A tyrosine in a loop of the target, an HNH nuclease domain-containing protein, is the landmark of this site: both chains of the starting antibody Fv meet its ring. Around it lie further loop residues, including several cysteines, and helical surfaces that mix hydrophobic, polar and charged side chains. Every structure and outcome here is computed, so the rankings reflect predicted interfaces and no measured affinity.

Target sequence: MNNRKKRDNKLYSVTRKQAYERDNGQCVICGYRAEQCHHIVFRSQGGLSDLRNLACLCMQCHNQAHGVFAKEIRKHLLEEIEKRTDEYEKMQN

Starting design: VH: EVTLKESGPALVKPTQTLTLTCTFSGFSDDLDIGLLGWIRQPPGKALEWLANILFFDQKNYNPSLKNRLTISKDTSKNQVVLTMTNMDPVDTATYYCARSKGAGYDVWGQGTMVTVSS VL: DIQMTQSPSSLSASVGDRVTITCLASEDINKFLAWYQQKPGKAPKLLIYAADNLASGVPSRFSGSGSGTDYTLTISSLQPEDFATYYCQQQYNLISTFGGGTKVEIK

Predicted structure:
Amino acid sequence: MNNRKKRDNKLYSVTRKQAYERDNGQCVICGYRAEQCHHIVFRSQGGLSDLRNLACLCMQCHNQAHGVFAKEIRKHLLEEIEKRTDEYEKMQN
Amino acid sequence: EVTLKESGPALVKPTQTLTLTCTFSGFSDDLDIGLLGWIRQPPGKALEWLANILFFDQKNYNPSLKNRLTISKDTSKNQVVLTMTNMDPVDTATYYCARSKGAGYDVWGQGTMVTVSS
Amino acid sequence: DIQMTQSPSSLSASVGDRVTITCLASEDINKFLAWYQQKPGKAPKLLIYAADNLASGVPSRFSGSGSGTDYTLTISSLQPEDFATYYCQQQYNLISTFGGGTKVEIK
């Protein structure tokens, strides 16, 4: 594991918890239990673990985010997560 | 603001197939619909969940009714359709469509009463 | 699937009373539970999500609590507009289930 990946893994350990707190452990798309903390821009595509690149998803929505609707879901999640993270950060001071 | 309205027949004969339509409006993004579900309520009785569908056509059904239910989405008409086969008088109920996004079922239609009678 | 058992099925109370309604899940749902209020002839209204979060516009006299399998809706001081039927619903998986309901009536 190279140094960039080690640094991102350390970031993820913090931001994953923040994403679950921001999203109340619920899927951002359907409102049911999240089972995945999804990277909106995939790690395989250079996506990093910044809080604004993370969305909690249930398994069904996560599978669709990697399927034929991936680009459409990414666009939606970027807009939705921007709003949620703005609100979350206001509550943190 | 997202709004939902149910439509379909008010009277159905036993053994016939019920088709209900939920029309949604007031959304800026198709994914703002989230999860659309059908819930029914017989007169004076509890809510019973029937089915739901995600924007990208993933479907879930009440296991006790699975062989009688079909849910589908017609994106050209902004509609979700529920079909229930082999109707019986015990299926007499108010049928609701509702949307779940982020917090739970936060938007409901007004409901449509369906009576199953000879 | 996950069965939800509500108790009591009905209760009688006076304005100003503290009301407590319980919901038991057949398995651990880890706080993925919603509460709804329904008045006669109306669609249900979301009150509480994720066990203890108030939905927008819900008065602070409503609160939710619980974990694991045991959950509670509390109305700290019952108001005339709170006479209704209350339902719990698990948000744990997409095979959704509602409780049997609790009717809150005027004493």

Residues are numbered sequentially along each chain, without an antibody numbering scheme. Initially, target Y32 contacts heavy-chain L35 and light-chain Q89, L94 and S96. The light chain also covers target G25, Q26 and R33, while the heavy chain reaches the helical residues from Q60 to E80. Each design is made from, and compared with, the best so far, called the incumbent.

Heavy-chain D29P, in CDR-H1, ranks lower than the starting design. The aspartate lies against target H76 and hydrogen-bonds to it, although it also sits near the like charge of target E79. With proline, the calculation cannot place the antibody reliably. Losing the hydrogen bond or constraining the loop may outweigh any relief from repulsion.

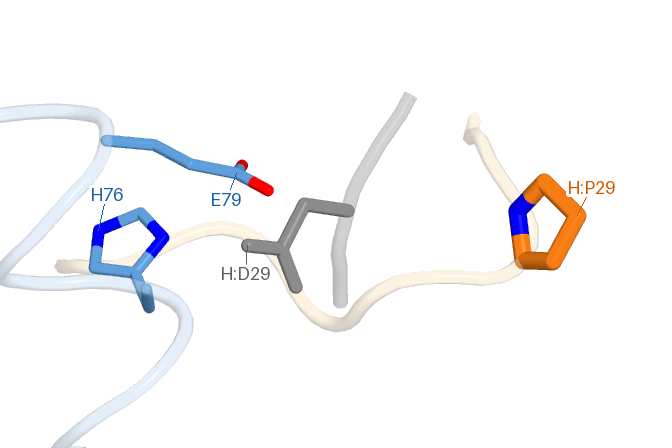
Heavy-chain D29P is laid onto the earlier design's pose, with the old side chain gray, the new one orange, and target H76 and E79 blue. Dashes in these pictures mark polar contacts in a single prediction; some don't hold up in repeat predictions, and the text doesn't count them.

Heavy-chain L31F, in the same loop, is disfavored by the calculation. Leucine rests against target E72, I73 and H76, whereas the phenylalanine design has no dependable binding geometry. Both residues are hydrophobic, so the likely difficulty is fitting a larger, flat ring against this helix.

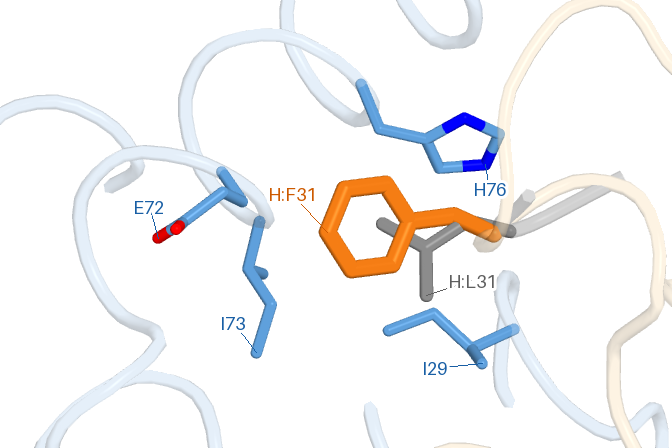
Heavy-chain L31F is shown with target I29, E72, I73 and H76.

In CDR-H3, heavy-chain A103P leaves the ranking essentially unchanged and is not kept. Alanine and proline both merely graze target Q26. The loop seems to tolerate a more restricted backbone here without gaining anything from it.

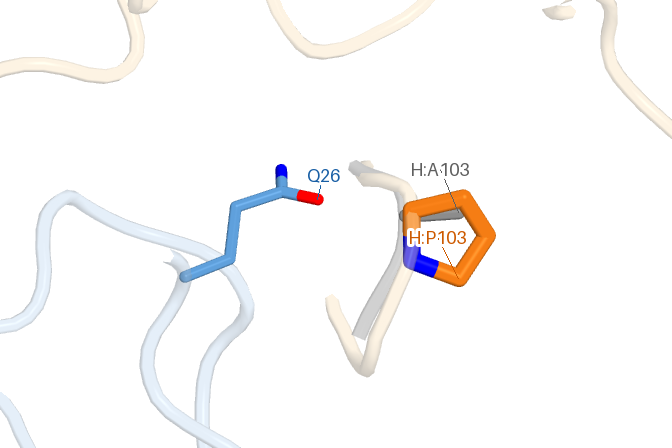
Heavy-chain A103P appears beside target Q26.

The design with heavy-chain G34W, in CDR-H1, ranks lower. Glycine makes only slight contact with target I29, and the tryptophan design yields no trustworthy arrangement of the complex. There may be too little room for so large a side chain, or the loop may need glycine's backbone freedom.

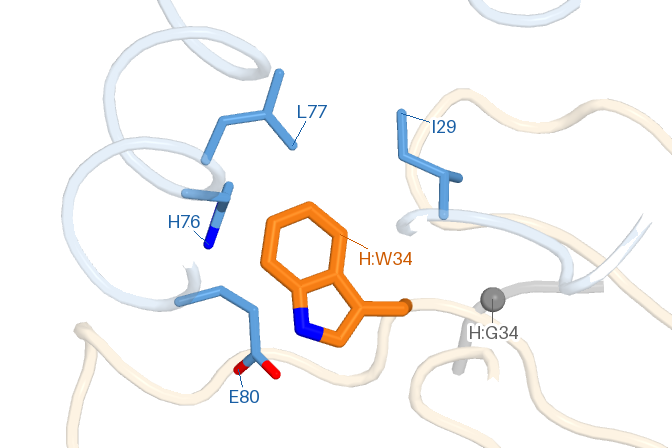
Heavy-chain G34W is drawn with target I29, H76, L77 and E80.

Heavy-chain A103K ranks higher and becomes the incumbent. Where alanine only brushed target Q26, lysine hydrogen-bonds to it through its backbone, and light-chain Q91 now settles against target Y32. Notice that the new bond does not use lysine's charged tip. The edit may instead act by adjusting how CDR-H3 and the neighboring light chain sit on the target loop.

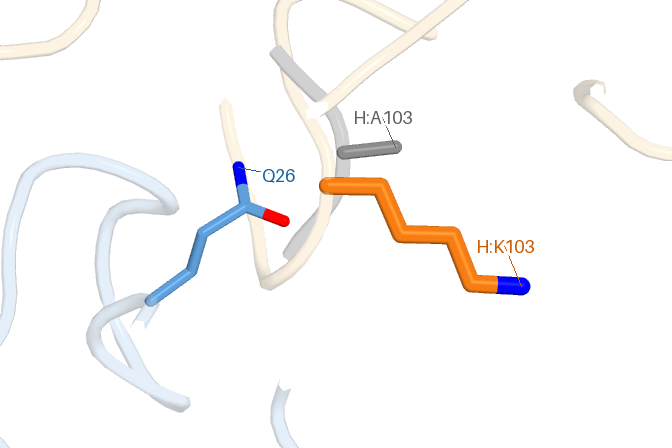
Heavy-chain A103K is shown next to target Q26.

The calculation disfavors light-chain F32S, in CDR-L1. Phenylalanine spreads across target G25, Q26 and R33, but serine scarcely reaches R33. The hydrogen bond from heavy-chain N60 to target Q60 also disappears. A broad ring plausibly suits this patch because it can lie over the backbone exposed at glycine and the carbon stems of the longer side chains.

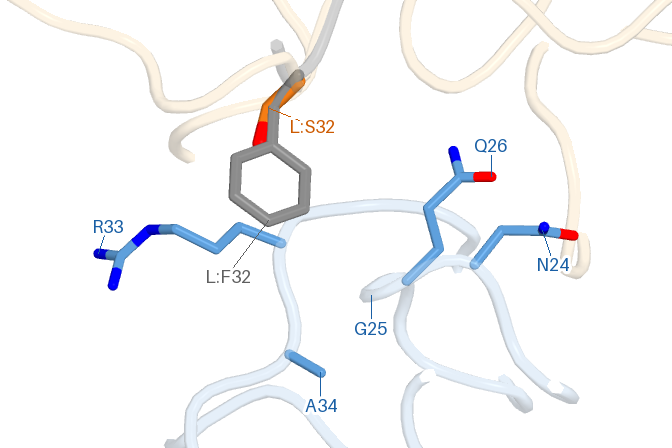
Light-chain F32S is shown among target N24, G25, Q26, R33 and A34.

Light-chain Q90Y, in CDR-L3, ranks far lower. The glutamine has only marginal contact with target Y32, yet replacing it leaves the antibody's placement uncertain. Direct contacts do not explain so large a drop. One possibility is that tyrosine distorts the loop that presents light-chain Q89, Q91 and Y92 to the target.

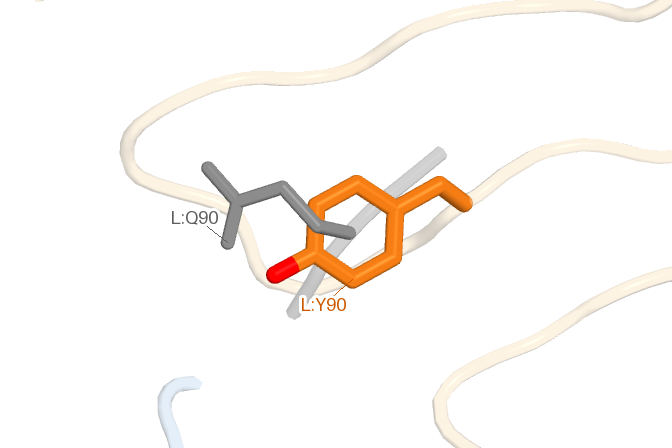
Light-chain Q90Y is shown with no target residue near enough to draw.

With heavy-chain N60Q, in CDR-H2, the design is strongly disfavored. Asparagine hydrogen-bonds to target Q60, while the longer glutamine finds no consistent partner. Heavy-chain L54 also leaves target C61, and the bonds from heavy-chain K103 to target Q26 and from light-chain Q89 to target Y32 are lost, although light-chain A50 gains contact with target N24. Such scattered changes suggest that one extra methylene shifts the seating of the whole Fv.

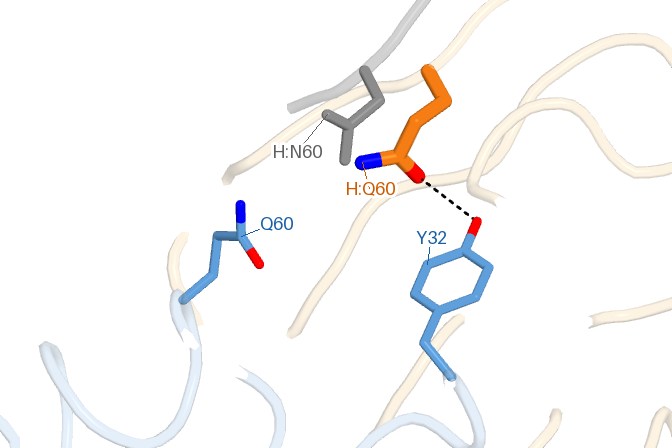
Heavy-chain N60Q appears with target Y32 and Q60.

Heavy-chain K103L ranks lower, so lysine stays. Leucine makes the same backbone hydrogen bond to target Q26, which leaves the difference unexplained by contacts. A flexible, charged side chain may suit the surroundings better than a branched hydrophobic one.

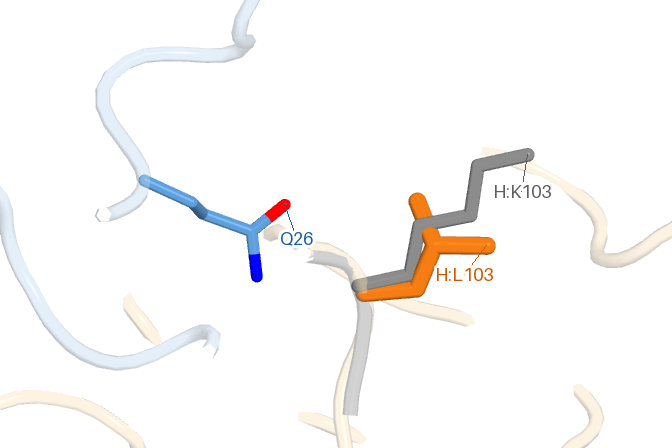
Heavy-chain K103L is drawn beside target Q26.

Light-chain Q89L, in CDR-L3, falls far below the incumbent. Glutamine hydrogen-bonds to target Y32, whereas leucine holds no lasting contact with the target. Heavy-chain D29 and N60 also lose their bonds to target H76 and Q60, respectively. Heavy-chain L54 moves from target C61 to C30, and light-chain A50 meets target N24. The cost could come from the missing bond to the tyrosine or from this wider rearrangement.

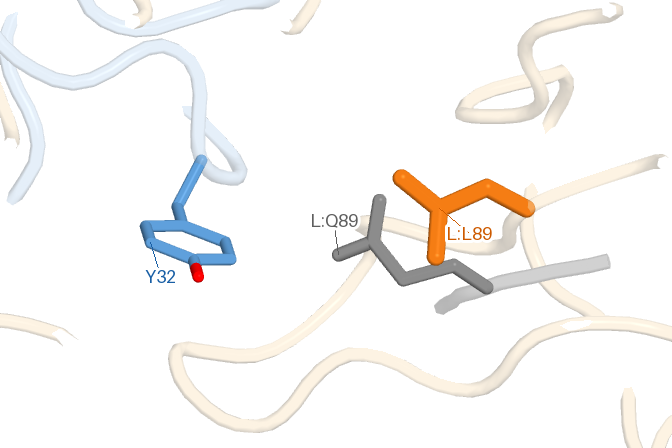
Light-chain Q89L is shown with target Y32.

Heavy-chain K101M, in CDR-H3, is disfavored. Lysine forms a salt bridge with target E80. Methionine, also long but uncharged, only skims target V28, I29, C30 and G31, and light-chain Q91 loses its packing against target Y32. The edit appears to surrender a specific polar interaction without supplying a firm replacement.

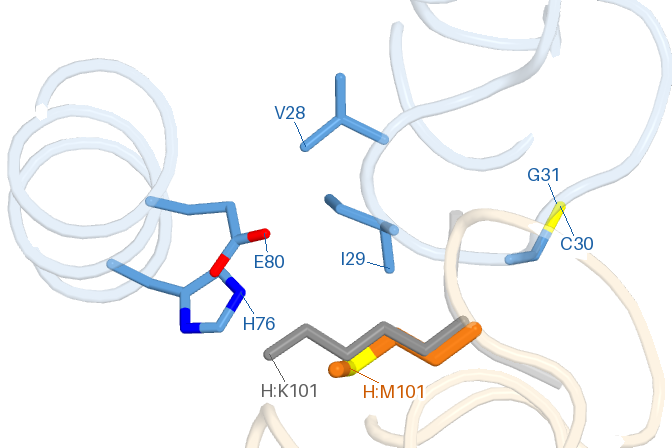
Heavy-chain K101M is shown with target V28 through G31, H76 and E80.

Light-chain Q89I ranks about level with the incumbent, which keeps its glutamine. Isoleucine makes only glancing contact with target Y32, while heavy-chain L54 gains contact with target Q60. Compare this with leucine: neither side chain can hydrogen-bond to the tyrosine, so that bond alone cannot account for leucine's large drop. The position of the branch, and its effect on the rest of the interface, probably matters more.

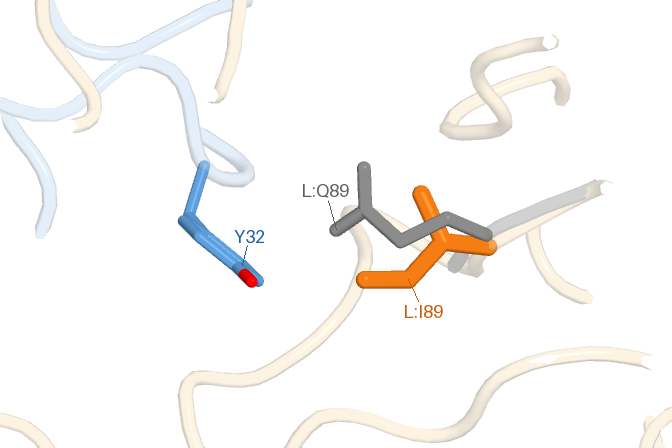
Light-chain Q89I appears beside target Y32.

The calculation favors heavy-chain K101H, and this edit is carried forward. The salt bridge to target E80 goes, but histidine lies against target I29 and hydrogen-bonds to target H76. Its ring offers both a packing face and polar nitrogens, which may be why it compensates for the lost bridge when methionine does not.

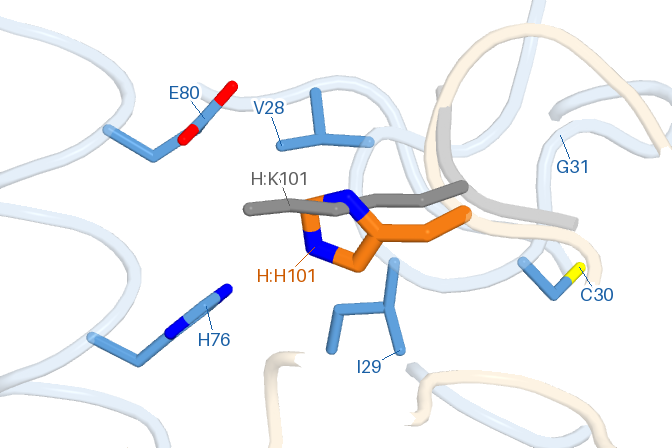
Heavy-chain K101H is drawn with target V28 through G31, H76 and E80.

Light-chain F32Y makes no appreciable difference to the ranking, and phenylalanine remains. Tyrosine preserves the packing against target G25, Q26 and R33 and adds a hydrogen bond to the G25 backbone. Taken with the serine design, this points to the ring as the useful feature. The added bond may only repay the cost of removing the hydroxyl from water.

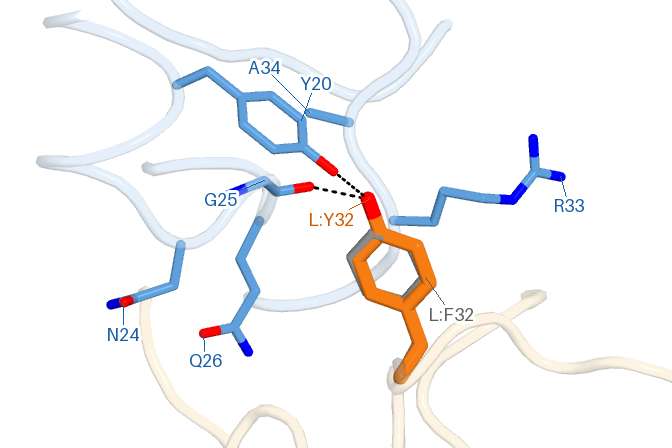
Light-chain F32Y is shown among target Y20, N24, G25, Q26, R33 and A34.

Heavy-chain L54F, in CDR-H2, ranks higher and gives the new incumbent. Leucine packs against target C61, while phenylalanine spans C30, Q60 and C61. Nearby, heavy-chain F56 gains contact with target Q60 and gives up I73. The larger ring seems to fill the space between the target's loop and helix, where polarizable cysteine sulfurs make suitable partners for an aromatic face.

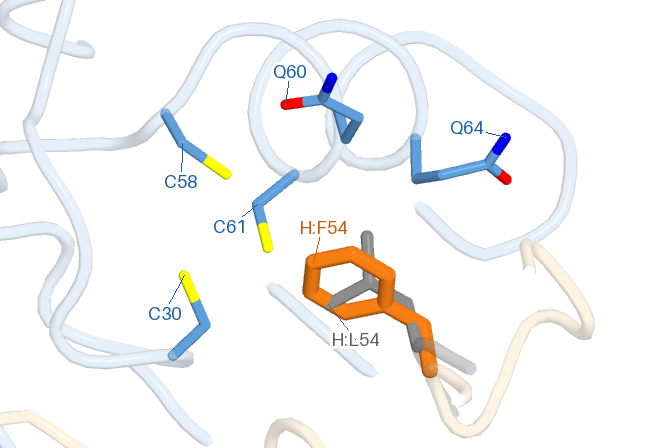
Heavy-chain L54F is shown with target C30, C58, Q60, C61 and Q64.

The best design overall carries heavy-chain L54F/K101H/A103K with an unchanged light chain. It ranks far higher than the start, and its interface is predicted with confidence.

Final design: VH: EVTLKESGPALVKPTQTLTLTCTFSGFSDDLDIGLLGWIRQPPGKALEWLANIFFFDQKNYNPSLKNRLTISKDTSKNQVVLTMTNMDPVDTATYYCARSHGKGYDVWGQGTMVTVSS VL: DIQMTQSPSSLSASVGDRVTITCLASEDINKFLAWYQQKPGKAPKLLIYAADNLASGVPSRFSGSGSGTDYTLTISSLQPEDFATYYCQQQYNLISTFGGGTKVEIK

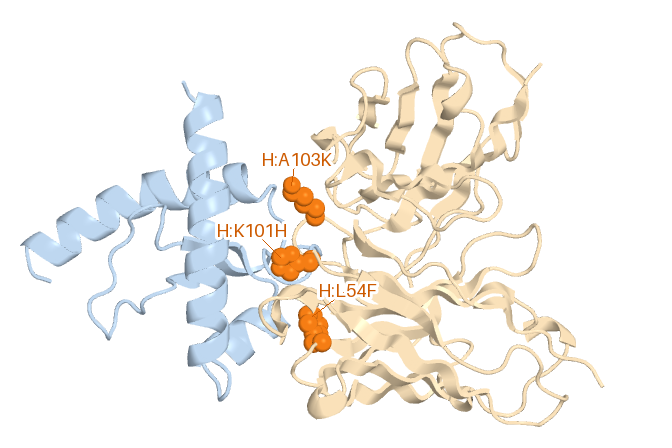
The final complex shows the target in pale blue and the binder in pale orange, with the side chains of heavy-chain L54F/K101H/A103K as orange spheres.

The predictions favor a binder that surrounds target Y32 with both packing and polar partners. In the final model these are heavy-chain L35 and Y105 and light-chain Q89, Q91, L94 and S96, while the backbones of light-chain Q91 and Y92 hold target R33. The adjoining patch of target G25, Q26 and R33 is best served by an aromatic ring at light-chain position 32. On the heavy chain, the calculation prefers phenylalanine at 54 against target C30, Q60 and C61, histidine at 101 against I29 and H76, and lysine at 103 beside Q26. Heavy-chain D29, L31 and F56 extend the interface along the helices.

The predictions argue against proline at heavy-chain 29, bulky rings at heavy-chain 31 and 34 or light-chain 90, serine at light-chain 32, methionine at heavy-chain 101 and leucine at heavy-chain 103. Small differences in shape also count. Light-chain 89 accepts glutamine or isoleucine but not leucine, and heavy-chain 60 fares much better as asparagine than as glutamine, even though its bond to target Q60 is not among the final contacts.